# Substitutions in a nanobody designed against ChaB

The target was the cation transport regulator ChaB from the Terrabacteria group.

Target sequence: MSTADKDDLKNSEFAFPKERKEPLTDARHVRNAIARFDQVEGVSDAERDRAWQRILAAAKRYDIEVSESSWRDLAKGGKDRGAKGG

Starting nanobody, numbered sequentially: QVQLVESGGGLVQPGGSLRLSCAASGFTSRYSRGNPMGWFRQAPGQGLEAVAAIFPIIRETYYADSVKGRFTISRDNSKNTLYLQMNSLRAEDTAVYYCAAPRPYSFTDPSQYGYWGQGTLVTVSS

Predicted starting complex, target first:
Amino acid sequence: MSTADKDDLKNSEFAFPKERKEPLTDARHVRNAIARFDQVEGVSDAERDRAWQRILAAAKRYDIEVSESSWRDLAKGGKDRGAKGG
Amino acid sequence: QVQLVESGGGLVQPGGSLRLSCAASGFTSRYSRGNPMGWFRQAPGQGLEAVAAIFPIIRETYYADSVKGRFTISRDNSKNTLYLQMNSLRAEDTAVYYCAAPRPYSFTDPSQYGYWGQGTLVTVSS
Repeated sequence: MSTADKDDLKNSEFAFPKERKEPLTDARHVRNAIARFDQVEGVSDAERDRAWQRILAAAKRYDIEVSESSWRDLAKGGKDRGAKGG
Repeated sequence: QVQLVESGGGLVQPGGSLRLSCAASGFTSRYSRGNPMGWFRQAPGQGLEAVAAIFPIIRETYYADSVKGRFTISRDNSKNTLYLQMNSLRAEDTAVYYCAAPRPYSFTDPSQYGYWGQGTLVTVSS
């Protein structure tokens, strides 16, 4: 098991390690980190870039498909349609 | 400050269709594809049931088993509007339908939603 499973969370266990915000320790937390990403205040664009990359890496670990490579695309317009499943 | 307003409910015959809309206002400029939204419903004498939810950036969609194949959730991000297309309606779909937006937690658990519309009644009867 990886070092990410230790009792004390490492910086890589957060999207924003300095702020210790948005844990990435399981699939539920990764989804929450994505949903709350634009609400984290007091961080620079460079910190957001790094946080998004941590989120993408964690999403891959937990088999969550993220459709955008940059957090800047969260504000894009357009239409989203519920798909598939059954 | 966030407001959700449902519309599109009404009386329809079994087998018919309705399209519900949920206009969202008061969000910051960054509210978009990163935020899940959902539709819930409550029939008389029943608890609140999650009907459909969408989390666009991760391409996740939820439909209750009772509506799969008949209902479609969608969202127009430029209009900040969520839709529920309801086809092949049945008497058991009669309920007040609510639009909800989360306090960035689980997108199918109603206790995780912090913003709710007033509801729109859908009656399906002969």

All structures and binding effects described here were computed, not measured.

## S32->V, E60->D, Y105->N and S106->R

The mutant carrying S32->V, E60->D, Y105->N and S106->R underperformed its parent, the starting nanobody, in silico. The substitutions spanned all three binding loops (CDRs), but neither molecule could be placed reliably on ChaB, so contacts offered no explanation.

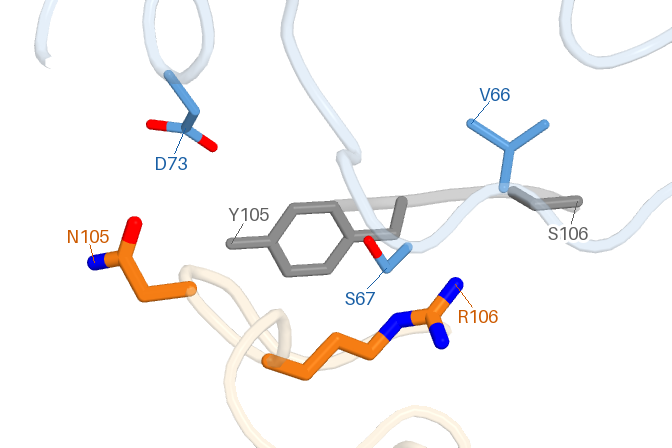
Y105->N and S106->R near target V66, S67 and D73 (blue), with old side chains gray, new ones orange and the parent overlaid on the mutant's pose. Dashes in these pictures mark polar contacts in a single prediction; the discussion ignores those that don't recur across predictions.

## I54->P, P56->A, R59->P and T61->I

Together, I54->P, P56->A, R59->P and T61->I were predicted to weaken binding. Removing one proline and adding two may have distorted the CDR2 backbone, although the binding geometry remained uncertain.

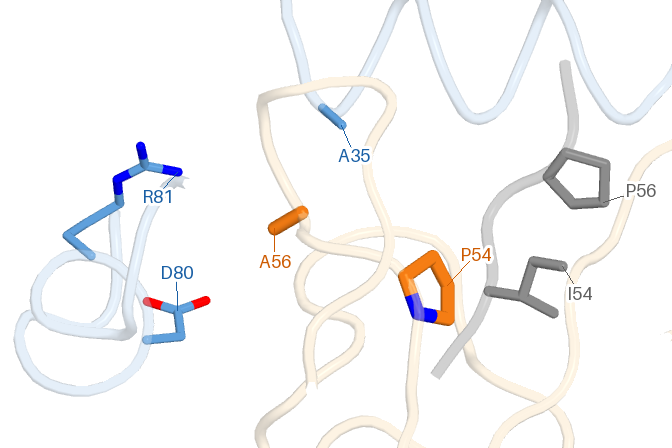
P56->A and I54->P near target A35, D80 and R81, with the parent overlaid on the mutant's pose.

## S106->R

With S106->R alone, the modelled interaction got weaker. A small hydroxyl side chain in CDR3 became long and positively charged, but no dependable pose showed what it faced.

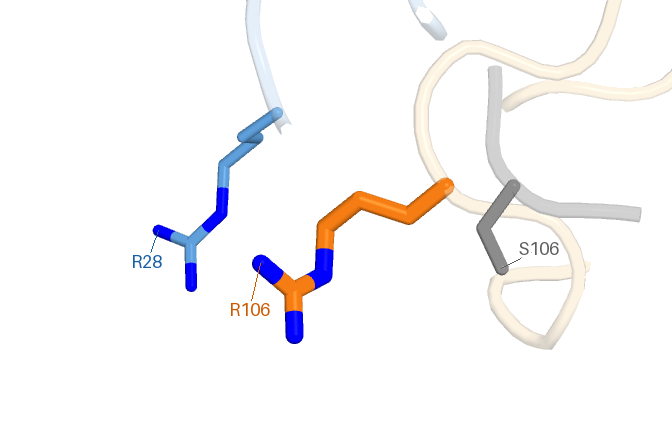
S106->R beside target R28.

## S32->Y

The S32->Y mutant was predicted to bind more weakly. It added an aromatic ring to CDR1, and its placement on ChaB stayed unresolved.

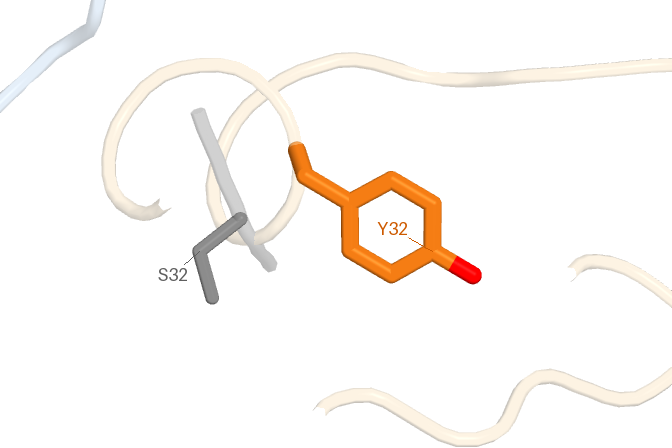
S32->Y, with the parent overlaid on the mutant's pose and no target residue close enough to draw.

## P56->E

P56->E left predicted binding about the same and was not kept. Exchanging a rigid CDR2 proline for a flexible, acidic residue did not produce a well-defined complex.

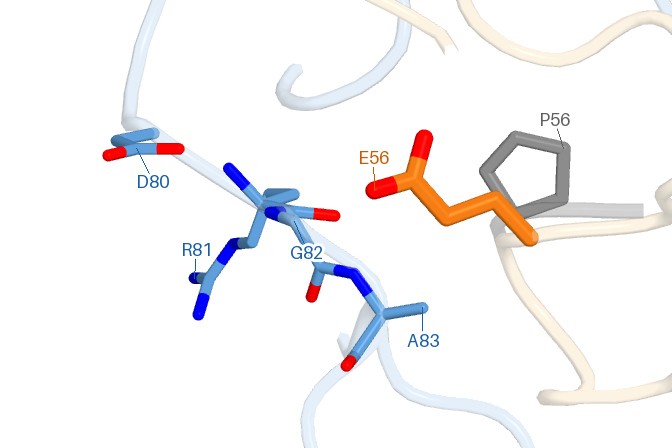
P56->E near target D80, R81, G82 and A83.

## Y31->E, S32->T, G34->N and Y105->V

Combining Y31->E, S32->T and G34->N in CDR1 with Y105->V in CDR3 weakened the modelled interaction. Two aromatic side chains were removed, but without a reliable pose the result could not be traced to lost contacts.

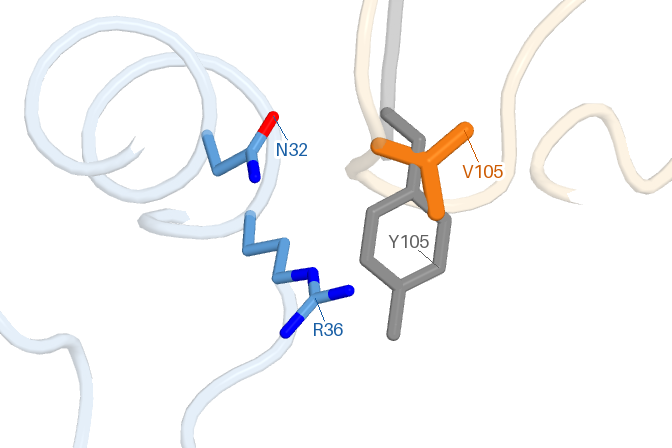
Y105->V near target N32 and R36.

## S32->F, G34->S, N35->I and P104->G

A mutant with S32->F, G34->S, N35->I and P104->G underperformed in silico. CDR1 became more hydrophobic and CDR3 presumably more flexible, while the binding mode remained undefined.

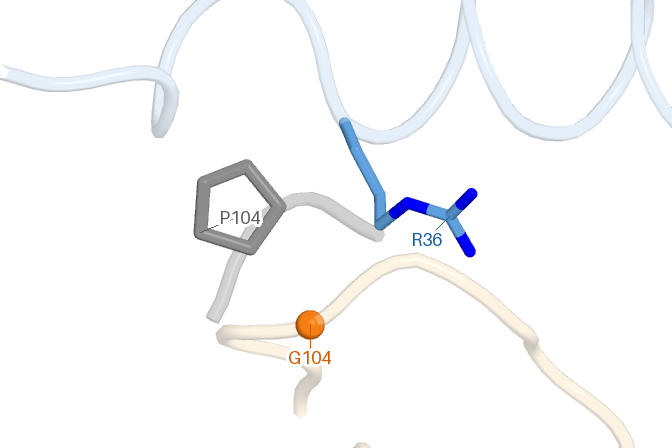
P104->G near target R36, with the parent overlaid on the mutant's pose.

## R30->M, R33->G, I54->F and I58->V

R30->M, R33->G, I54->F and I58->V were jointly predicted to weaken binding. They removed two positive charges from CDR1 and resized two hydrophobic residues in CDR2. The complex was too uncertain to show which change mattered.

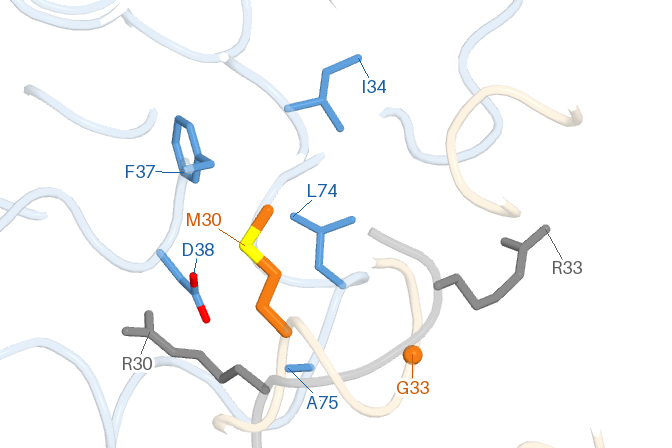
R30->M and R33->G near target I34, F37, D38, L74 and A75, with the parent overlaid on the mutant's pose.

## F55->S, I57->T, R59->Q and P104->N

With F55->S, I57->T, R59->Q and P104->N, the nanobody was predicted to bind more weakly. CDR2 lost hydrophobic surface and a charge, and CDR3 lost a proline, but there were no trustworthy contacts to compare. The starting nanobody remained the parent.

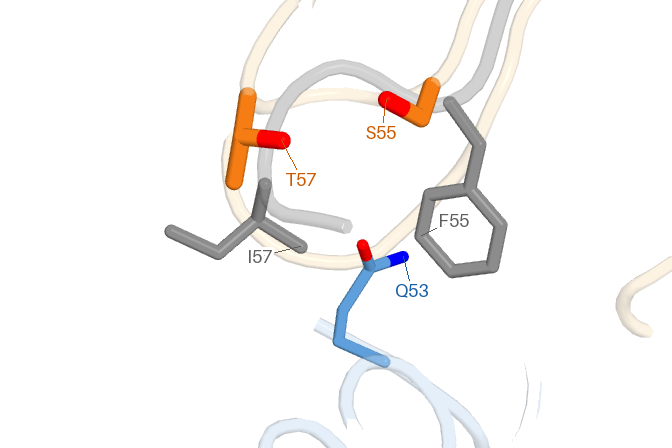
I57->T and F55->S near target Q53, with the parent overlaid on the mutant's pose.

## G34->S, P104->E, S106->T and Q112->L

The mutant combining G34->S, P104->E, S106->T and Q112->L outperformed the parent in silico. Unlike the parent, it adopted a defined pose. Binder S34 in CDR1 rested against target L74, a helical residue. In CDR3, E104 lightly contacted target R28 and N32, L112 grazed target R28, and T106 had no consistent partner.

An acidic residue at binder position 104 plausibly suited this arginine-rich helical surface, although no substitution was tested alone. All four were carried forward in the new parent.

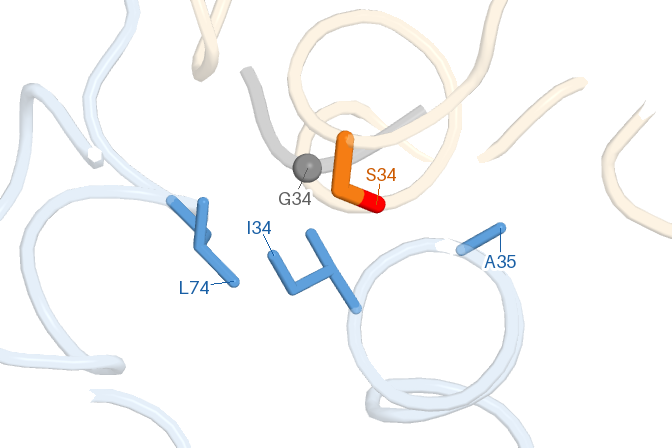
G34->S near target I34, A35 and L74.

## G114->P

G114->P was predicted to strengthen binding greatly. Neither glycine nor proline at this CDR3 position made sustained contact with ChaB. Elsewhere, however, binder F55 gained packing against target A35, and binder R103 gained backbone and side-chain hydrogen bonds to target Q39.

Because proline restricts backbone motion that glycine permits, it may have acted indirectly by holding CDR3 in a suitable shape. This mutant became the parent.

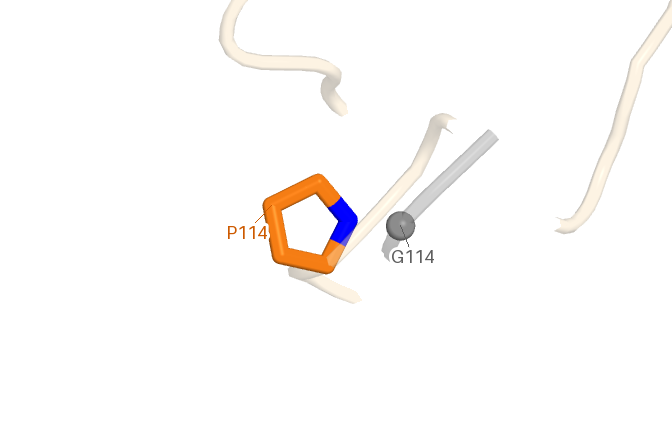
G114->P, with no target residue close enough to draw.

## S32->Y and P56->E

When S32->Y and P56->E were introduced together, the modelled interaction got stronger. Binder position 32 had no stable contact before or after. Binder P56 had lain against target D80, whereas E56 had no regular partner. The pose shifted: binder R33 lost its salt bridge to target D80, and binder I54 and S34 lost their packing against target D80 and L74, respectively. Binder I57 gained contact with target I34.

Repulsion between the new glutamate and target D80 may have favored a pose with better hydrophobic packing. Neither substitution had helped singly in the starting nanobody, so the benefit apparently depended on their pairing or on the intervening changes. Both were retained in the new parent.

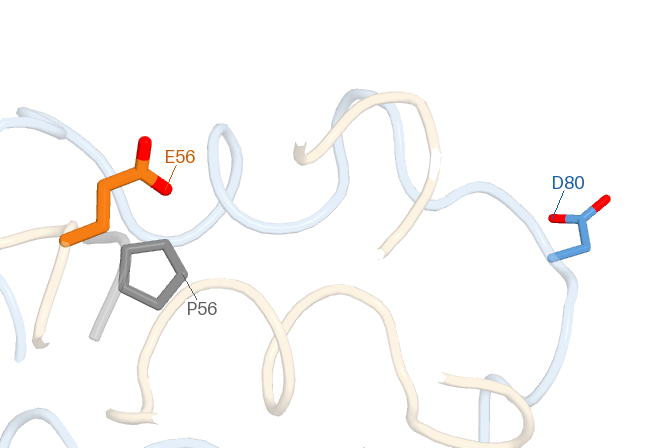
P56->E near target D80.

## F27->T, S29->L, R103->K and Y105->R

The mutant bearing F27->T, S29->L, R103->K and Y105->R underperformed by a wide margin in silico. Binder position 27 made no lasting contact in either form. Binder S29 had packed against target A75, while L29 only brushed target L74 and A75. Binder K103 kept the packing and backbone hydrogen bond with target Q39 but lost the side-chain bond.

Binder Y105 had lain across target R28, R31 and N32. Its arginine replacement lost the R28 contact and brought a positive charge close to target R31. That repulsion was a plausible contributor, though it was not isolated, and new packing between binder E60 and target R31 did not compensate.

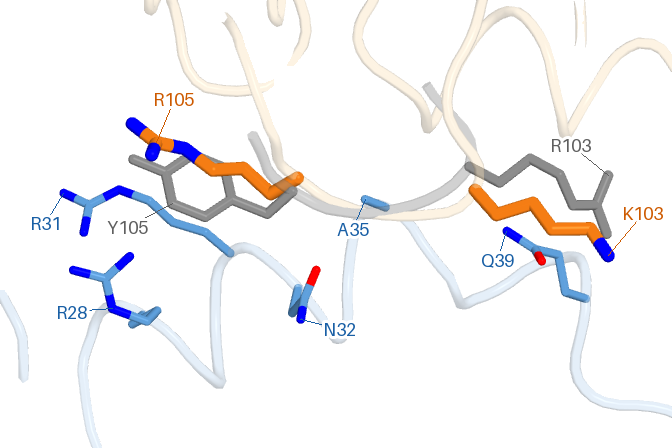
Y105->R and R103->K near target R28, R31, N32, A35 and Q39.

## Y31->R and N35->T

Predicted binding was essentially unchanged by Y31->R and N35->T, and the parent was retained. At binder position 31, arginine packed against target D38, which tyrosine had only grazed. Binder T35 lost the hydrogen bond that N35 had made to the backbone of target A35, along with most of the packing there. Binder I57 also exchanged contact with target I34 for target L74. These gains and losses may have cancelled out.

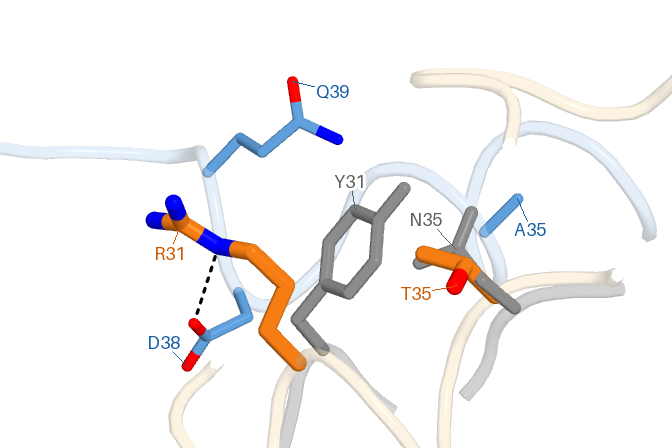
Y31->R and N35->T near target A35, D38 and Q39.

## I58->L and Y105->M

I58->L with Y105->M made the modelled interaction much weaker. Binder L58 kept isoleucine's contacts with target R31 and I64 and added target V66, while binder S34 regained target L74. Binder M105 retained packing against target R31 and N32 and its backbone hydrogen bond to N32, but no longer packed against target R28.

Y105->R had lost the same contact, suggesting that tyrosine's broad ring covered these arginines better than a flexible chain did. A cost from I58->L could not be excluded.

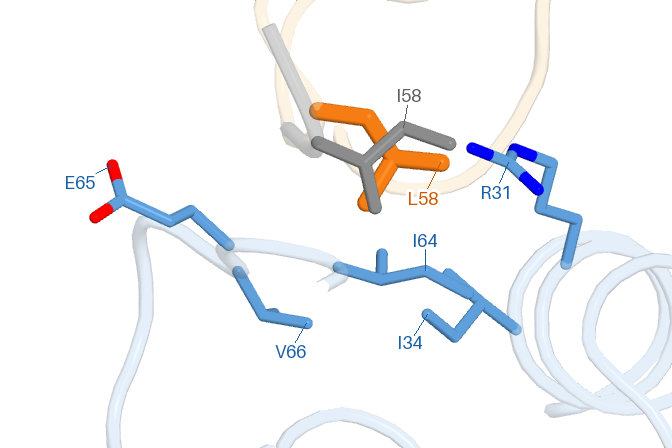
I58->L near target R31, I34, I64, E65 and V66.

## G26->Y, T28->H, S29->R and R103->K

The mutant with G26->Y, T28->H, S29->R and R103->K roughly matched the parent in silico and was not kept. Binder position 26 stayed out of regular contact. Binder H28 lost threonine's hydrogen bond to target D38, but R29 formed a salt bridge with that aspartate in place of serine's packing against target A75. As the pose shifted, binder Y31 took over from R30 in packing against target D38, W71 and L74.

Binder K103 again lacked the side-chain bond to target Q39. That loss therefore appeared tolerable, at least alongside these rearranged CDR1 contacts.

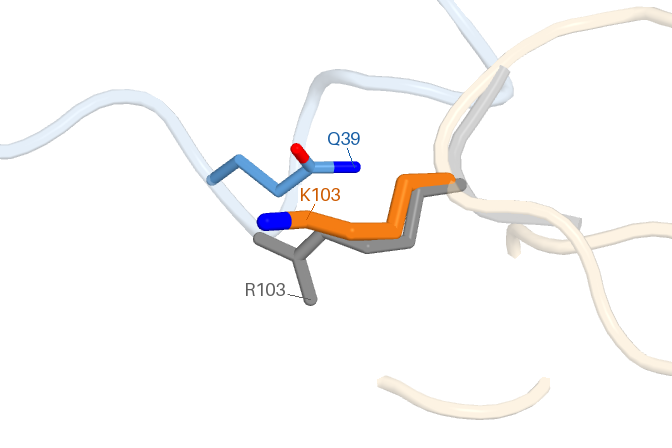
R103->K beside target Q39.

## E60->W

The E60->W mutant was predicted to bind far more weakly. Binder E60 in CDR2 had formed a salt bridge with target R31, which a bulky, neutral tryptophan could not reproduce, and the mutant could no longer be placed reliably. This single substitution suggested that the charge pair helped anchor the complex, although tryptophan's size may also have interfered.

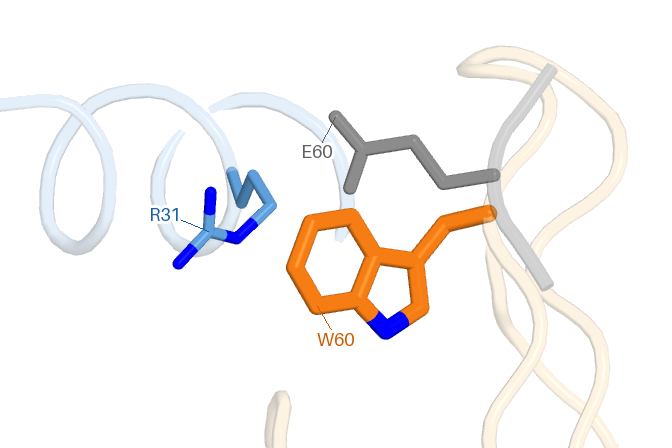
E60->W beside target R31.

## F27->L

F27->L made no appreciable difference to predicted binding and was not adopted. Neither side chain at this CDR1 position engaged ChaB consistently, which probably explained why the smaller hydrophobic residue was tolerated.

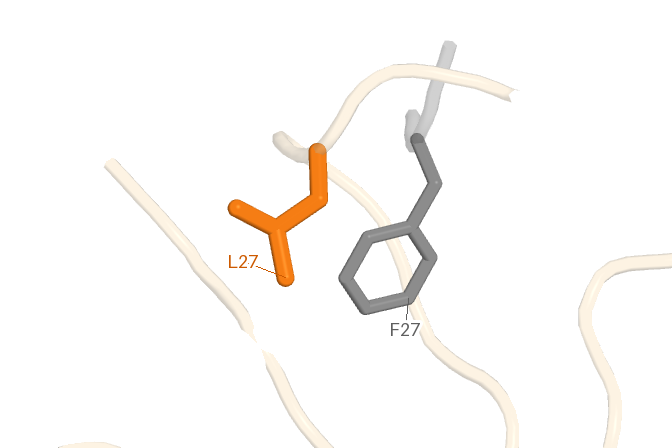
F27->L, with no target residue close enough to draw.

## The resulting design and its interface

The best design carried S32->Y, G34->S, P56->E, P104->E, S106->T, Q112->L and G114->P. It far outperformed the starting nanobody in silico, and its interface was predicted with moderate confidence.

Final sequence: QVQLVESGGGLVQPGGSLRLSCAASGFTSRYYRSNPMGWFRQAPGQGLEAVAAIFEIIRETYYADSVKGRFTISRDNSKNTLYLQMNSLRAEDTAVYYCAAPREYTFTDPSLYPYWGQGTLVTVSS

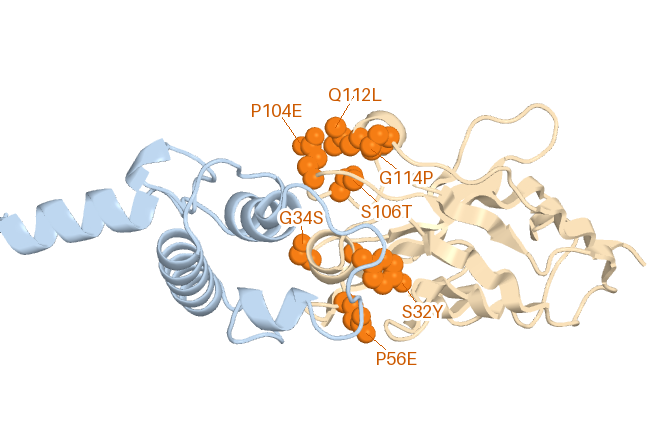
The whole final complex, with ChaB pale blue, the nanobody pale orange and side chains that differ from the start as orange spheres.

The predictions favored acidic and aromatic residues against ChaB's helical arginines. The clearest case was binder E60, paired with target R31. Binder Y105 covered target R28, R31 and N32, and binder E104 lay against target R36. Nearby, binder R103 hydrogen-bonded to target Q39, apparently supported by a proline at binder position 114.

The favored CDR2 also supplied hydrophobic side chains: F55 against target R31, I34 and A35, I57 against target I34, W52, V66 and E68, and I58 against target R31 and I64. The backbone of binder I57 bonded to target S67. Binder arginines R30, R33 and R59 paired with target D38, E68 and E65, respectively, while the small polar binder residues T28 and N35 hydrogen-bonded to target D38 and the A35 backbone. These roles came from modelled contacts and were not tested individually.

The predictions argued against replacing binder E60 with a bulky neutral residue and, less directly, against exchanging Y105 for a positive or flexible side chain. Overall, they favored complementary charges around a hydrophobic CDR2 contact, backed by a restrained CDR3.